A minibinder for an ELYS-like domain-containing protein from Cyanophyceae

The binder covers a largely helical surface of this protein, where aromatic and aliphatic side chains lie among scattered glutamates. All structures and outcomes here are computed, and real binding may differ.

Target sequence: MRGIEGLIEQKEAELESSGIFDNTRRVYNKYVDLAVQGDIEALKRALFLWWFDFAEPSFLTGLHQLDGWEVLEQLEALASTNKLDKELKWMLPYYYSITDYYFDAVLENEGQALRKFLDENKNTSLPCKDLLSASLEGRGQMADYWLSILS

Starting binder, 73 residues: MTEAERRQREVVAELRRLARLLEESEELLNHAYNFTKRFELAQSDDAKRVVLRRMKLAVDVYQEMYEAQAAAQ

Predicted structure:
């Protein structure tokens, strides 16, 4: 009997042949390119997609094998110069509190300022939805996610 | 029973469905852990319901894969 891992791989191959992973990867790579150029909104959207890729199965998200290294490098640069903005200061601890082991595995021995920030802020409270609804409108899949889980 | 207690029981029920599948896959274990953390961090009953719905969709797909493999034997 084939194990469940083999069945997952078969499902992912079907999704890959449909082109969905290529399409979502293209969107992600555009956000990464803008983020590297200093676009903070693109950085937030890329960070969400990279995190969400790990957070849920690919057959639910259409995301597969996104490379987060450049996103994490940009976040490290912001953390090391104390320039993480207000939204990143509550978004990052939320992602980290769910998938800390994935952040740790990707960062390994790098990202000292980012790691320090994440460790010191892991219990940061999420803001109230009423305060953020207007600022989240029209900001892509990241905003749709936050609107669904904020109250 | 409070809404919070009802939501917690629903999470436990979905985790039990996942338990049989988790023995076969580290990926399933990671997803179960991720959904549990998201459920704990959701700020309202409605947000918790959203998380549970995503978890149920994932579990349903995994269960269908498992049942299809077993039926083919």

Each round mutates the template, the best binder so far. Mutations always refer to the binder.

The first round is Q43S/A47Y. Loop residue Gln43 grazes target Ser151, and Ala47, in helix 3, rests on target Ile149. Which is predicted to bind more tightly, variant or template? The template, by far. Tyr47 hydrogen-bonds to target Tyr94, but binder Leu41 loses that residue and Ser43 has no steady partner. The large ring may crowd this spot.

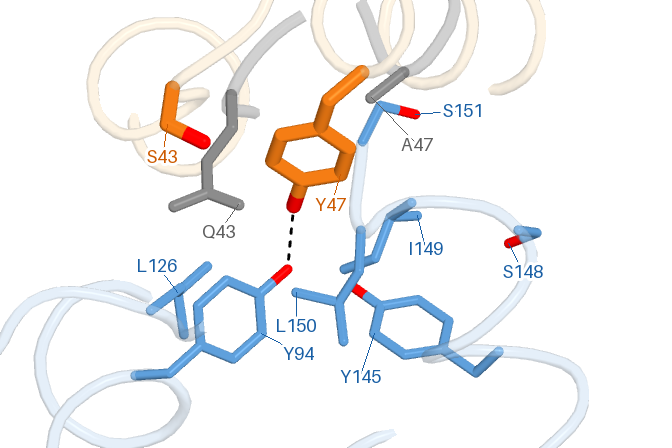
A47Y/Q43S near target Tyr94, Ile149 and Ser151, with old side chains gray, new ones orange and target residues blue. Throughout, dashed lines are the polar contacts of just the one model drawn; a bond that most other predictions lack is treated as absent in the text.

In E26K, the original helix 2 glutamate only brushes target Glu5. Does the mutation help or harm predicted binding? Neither, really. Lys26 finds no lasting contact, probably leaving its opposite charge little to act on.

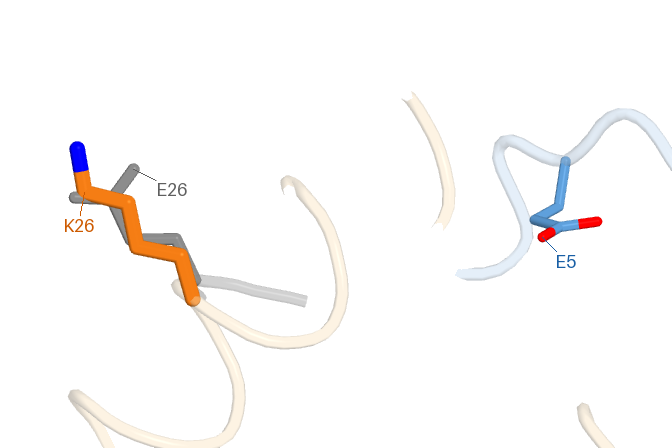
E26K beside target Glu5.

K37H/Y66S replaces Lys37, lying against target Ile98, and Tyr66, skimming target Ile4 and Leu7. Would you regret ordering it? Probably; predicted binding is far worse. His37 keeps Ile98 and hydrogen-bonds to the target's Ser97 backbone, while Ser66 stays marginal. These contacts do not explain the drop.

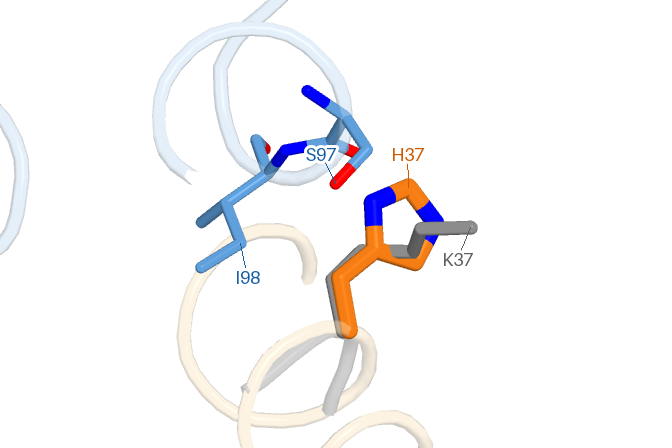
K37H with target Ser97 and Ile98.

L28I/V50Y changes Leu28, which meets target Ile4, and Val50, which hardly reaches target Ser148. Should binding be better or worse? Better, by prediction, and this becomes the template. Ile28 keeps Ile4, binder Leu22 joins it, and Tyr50 lies against target Tyr145 and Ser148. The added coverage may help, though neither mutation is tested alone.

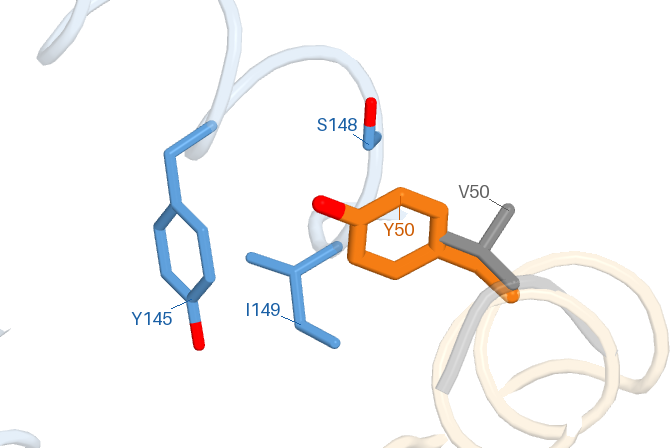
V50Y with target Tyr145, Ser148 and Ile149.

E26N/K37F alters Glu26, at the fringe of target Glu5, and Lys37, on target Ile98. Does variant or template have the higher predicted affinity? The template, by a wide margin. Asn26 and Phe37 keep similar contacts, but binder Asn30 and Tyr33 lose target Tyr101. A ring at 37 may fit less well than flexible lysine.

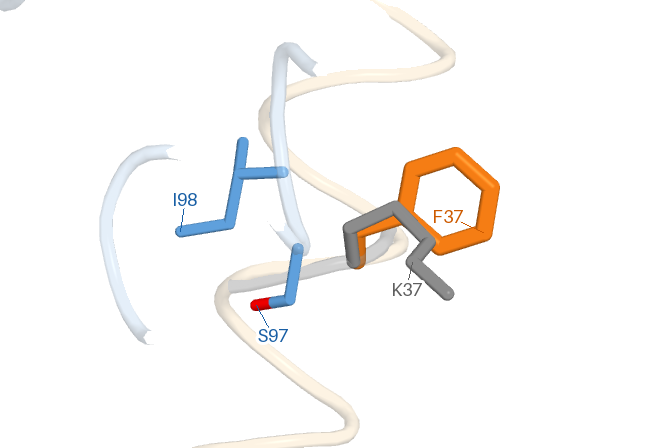
K37F with target Ser97 and Ile98.

In F35N/L41V, Phe35 starts against target Glu56, and Leu41 against target Tyr94 and Ile98. Is this expected to help or harm binding? It is expected to harm. Val41 retains both partners, whereas Asn35 has no steady one, suggesting that the lost aromatic surface matters.

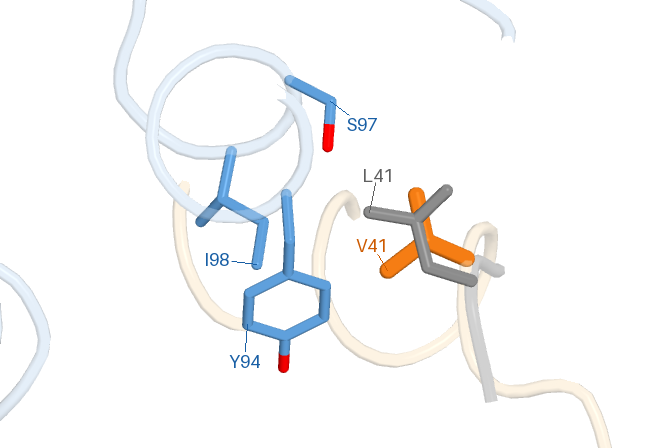
L41V with target Tyr94, Ser97 and Ile98.

E23I/Y62S replaces loop residue Glu23, just touching target Gly3 and Ile4, and Tyr62, nestled against target Ile8, Pro57 and Phe59. Is this an order to regret? Probably; modelled binding falls sharply. Ile23 makes no stable contact and Ser62 only grazes target Ile4 and Phe59, likely leaving a hydrophobic patch poorly filled.

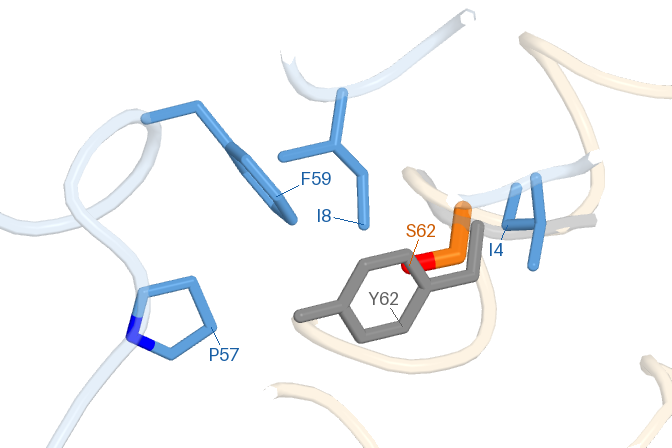
Y62S with target Ile4, Ile8, Pro57 and Phe59.

Next is R38Q/A72L. Arg38 salt-bridges to target Glu56, contacts Ile98 and hydrogen-bonds to Tyr145; Ala72 has no regular partner. Would the binder bind better or worse? Better, the prediction says, and both mutations are kept. Gln38 gives up the salt bridge but retains Ile98 and the hydrogen bond, and Leu72 stays unengaged. Binder Asn34 shifts its backbone hydrogen bond from target Phe54 to Ala55. Shorter glutamine may let helix 2 settle, though Leu72 could contribute.

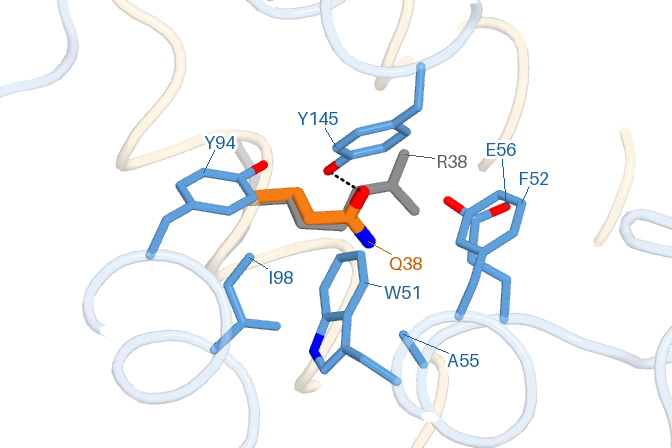
R38Q with target Glu56, Ile98 and Tyr145.

Y50L removes the ring resting on target Tyr145 and Ser148. Which should bind more tightly, variant or template? Neither; the predictions look equivalent. Leu50 keeps only Ser148, so the ring seems dispensable, and the earlier gain cannot simply be credited to it.

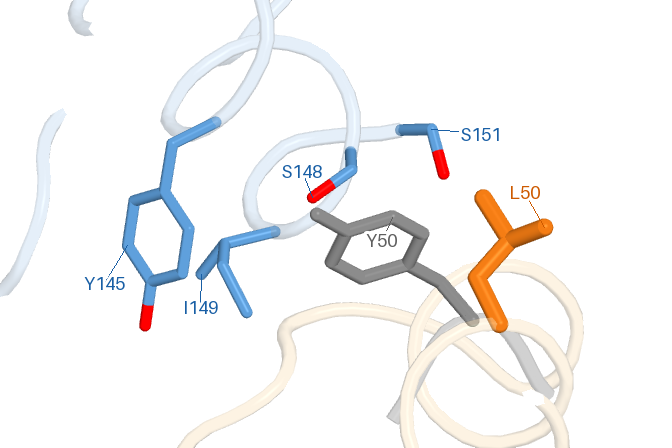
Y50L with target Tyr145 and Ser148.

F35H/R54L changes Phe35, against target Glu56 and Pro57, and Arg54, salt-bridged to that same glutamate. Does it help or harm predicted binding? It harms greatly. No reliable complex emerges, so new contacts cannot be read. Altering both partners of Glu56 may undermine the centre of the interface.

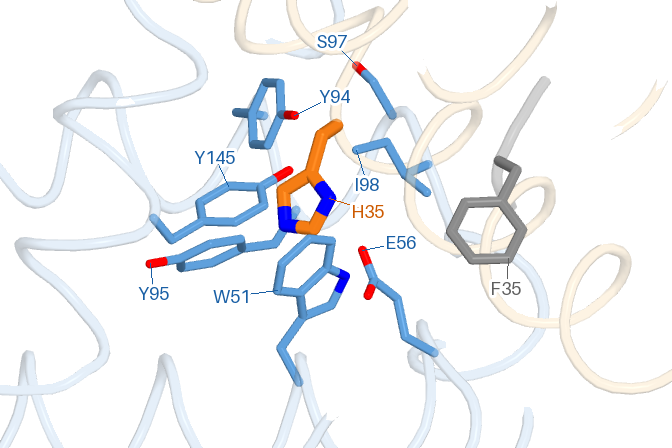
F35H laid onto the template's pose, near target Glu56, Tyr94 and Ile98.

In A58I/L72D, Ala58 sits just within reach of target Pro57, Phe59 and Leu60, while Leu72 has no steady contact. Would ordering it bring regret? Probably; predicted binding worsens. Asp72 remains free. Ile58 presses on Pro57 and Leu60, but binder Phe35 and Tyr62 lose Pro57, as though the added bulk displaces them.

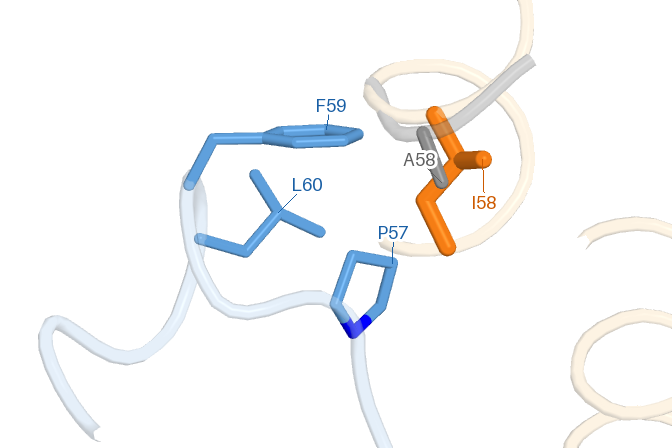
A58I with target Pro57, Phe59 and Leu60.

Now consider N34I/Q43N. Asn34 touches target Ile98 and hydrogen-bonds to Tyr101 and the Ala55 backbone; Gln43 skims target Ser151. Is binding expected to be better or worse? Neither, it should be similar, so the template stays. Asn43 remains peripheral, and Ile34 fits against target Phe54, Ala55, Ile98 and Thr99. Hydrophobic contact may compensate for the lost hydrogen bonds.

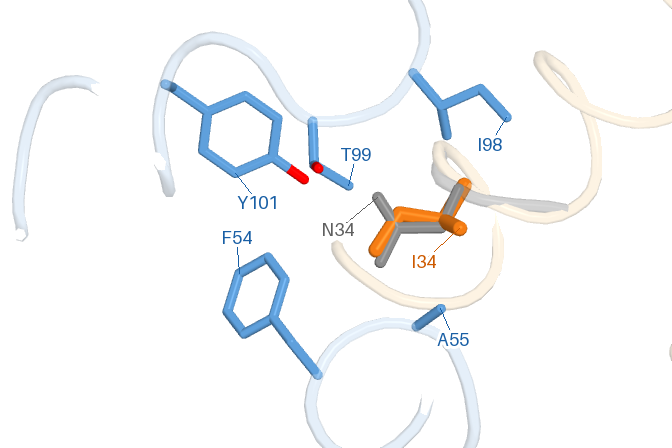
N34I with target Phe54, Ala55, Ile98, Thr99 and Tyr101.

E23G removes a loop side chain that now has no steady target contact. Does variant or template bind more tightly in the prediction? The variant, which becomes the template. Gly23 brushes target Ile4, and binder Arg54 gains a hydrogen bond to the target's Leu60 backbone. Glycine may ease the turn between helices, or remove a negative charge near an acidic surface.

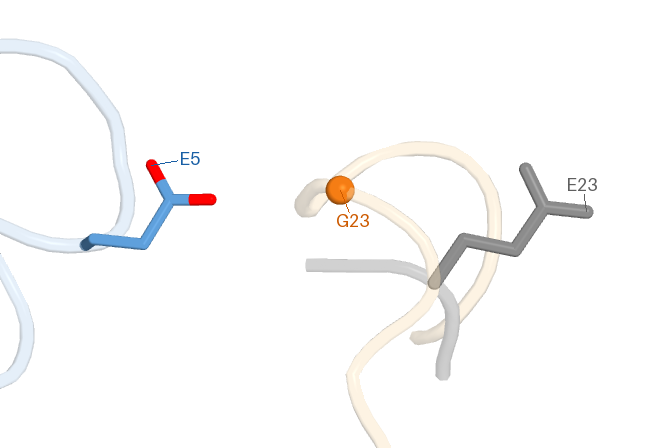
E23G near target Glu5, with the old binder laid onto the new pose.

F35N/Q43L replaces Phe35, on target Glu56 and Pro57, and Gln43, at the edge of target Ser151. Should this help or harm? It harms predicted binding severely, leaving no trustworthy pose. Every variant lacking Phe35 has fared worse, which points to that ring, though Leu43 may share the blame.

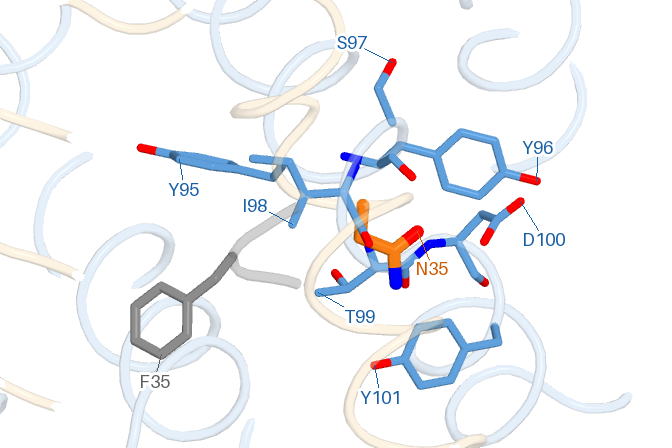
F35N laid onto the template's pose, near target Ser97, Ile98 and Tyr101.

In N30G/L57F, Asn30 starts against target Tyr101 and Leu57 against target Leu60. Would you be sorry you ordered it? Probably; computed binding is weaker. Phe57 adds target Phe59, but Gly30 scarcely reaches Tyr101. Glycine may also destabilize helix 2, outweighing the extra contact.

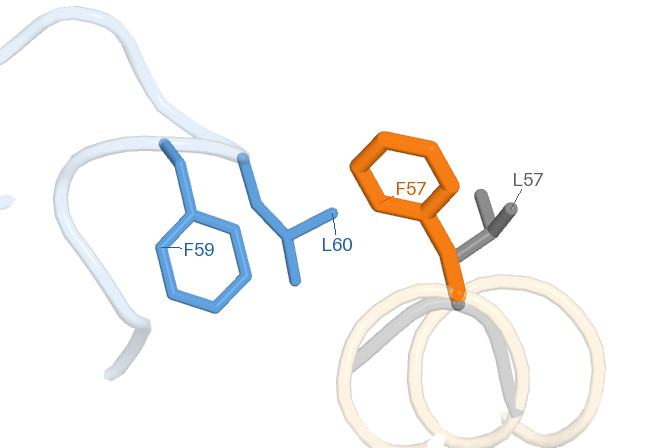
L57F with target Phe59 and Leu60.

Y50V/M65E changes Tyr50, on target Tyr145 and Ser148, and Met65, on target Ile4, Ile8 and Lys11. Will predicted binding be better or worse? About the same, and neither mutation is kept. Val50 only grazes Ser148, while Glu65 hydrogen-bonds to the backbone of target Leu7 and Ile8. Glutamate may cap the start of that helix, offsetting lost hydrophobic contact.

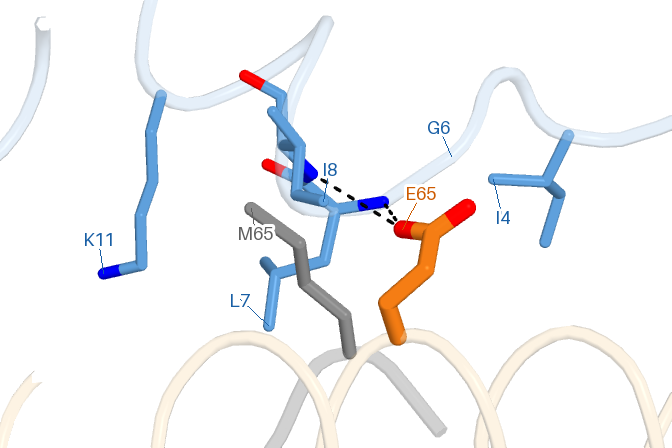
M65E with target Ile4, Gly6, Leu7, Ile8 and Lys11.

Y62F/M65E pairs the same methionine change with one at Tyr62, which now rests on target Pro57 and Phe59. Which is expected to bind more tightly, variant or template? Neither; they look alike. Glu65 repeats its backbone bonds and Phe62 meets target Ile8 and Phe59, suggesting that the ring matters more than its hydroxyl.

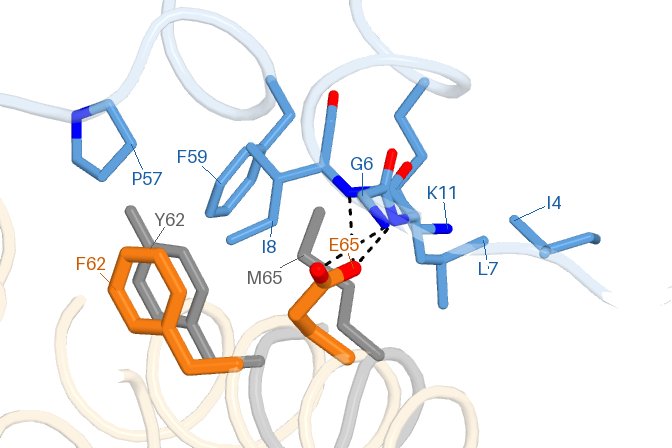
M65E/Y62F with target Leu7, Ile8, Pro57 and Phe59.

In Q43L/R54M, Gln43 lightly touches target Ser151, while Arg54 holds target Glu56 by a salt bridge and the Leu60 backbone by a hydrogen bond. Does this help or harm modelled binding? It harms greatly, and no dependable pose is found. Methionine can make neither polar bond, a plausible cause, but Leu43 also appeared in an earlier failure.

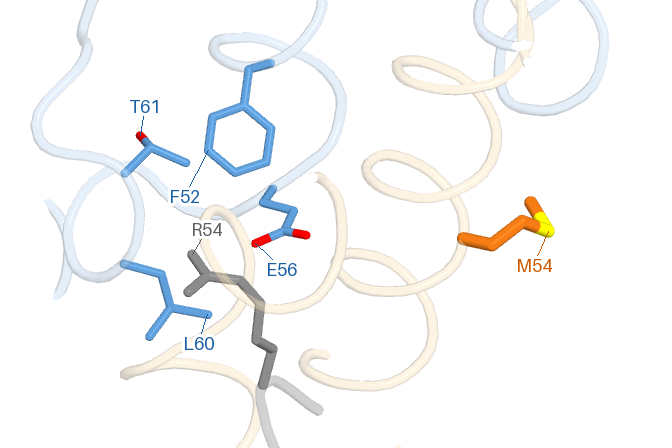
R54M laid onto the template's pose, near target Glu56, Leu60 and Thr61.

The best design carries E23G/L28I/R38Q/V50Y/A72L. It is predicted to bind far better than the start, with a confidently modelled interface.

Final binder: MTEAERRQREVVAELRRLARLLGESEEILNHAYNFTKQFELAQSDDAKRYVLRRMKLAVDVYQEMYEAQAALQ

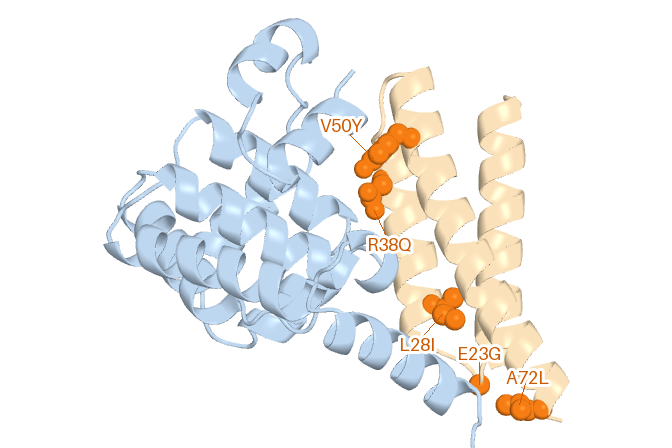
The final complex, with the target pale blue, the binder pale orange and side chains that differ from the start as orange spheres.

The predictions favor a binder that surrounds target Glu56, Pro57 and Phe59 with phenylalanine at 35, arginine at 54 and an aromatic ring at 62. Along target Tyr94, Ile98, Tyr101 and Tyr145, they favor keeping binder Asn30, Lys37, Gln38 and Leu41, with glycine at 23 in the preceding loop. There appears to be room for asparagine or isoleucine at 34, tyrosine or leucine at 50, and methionine or glutamate at 65.

They argue against bulk at binder positions 47 and 58, rings at 37, leucine at 43, glycine at 30, polar replacements for Phe35, serine at 62 and hydrophobic replacements for Arg54. All these warnings come from paired mutations, so the individual causes remain inferences.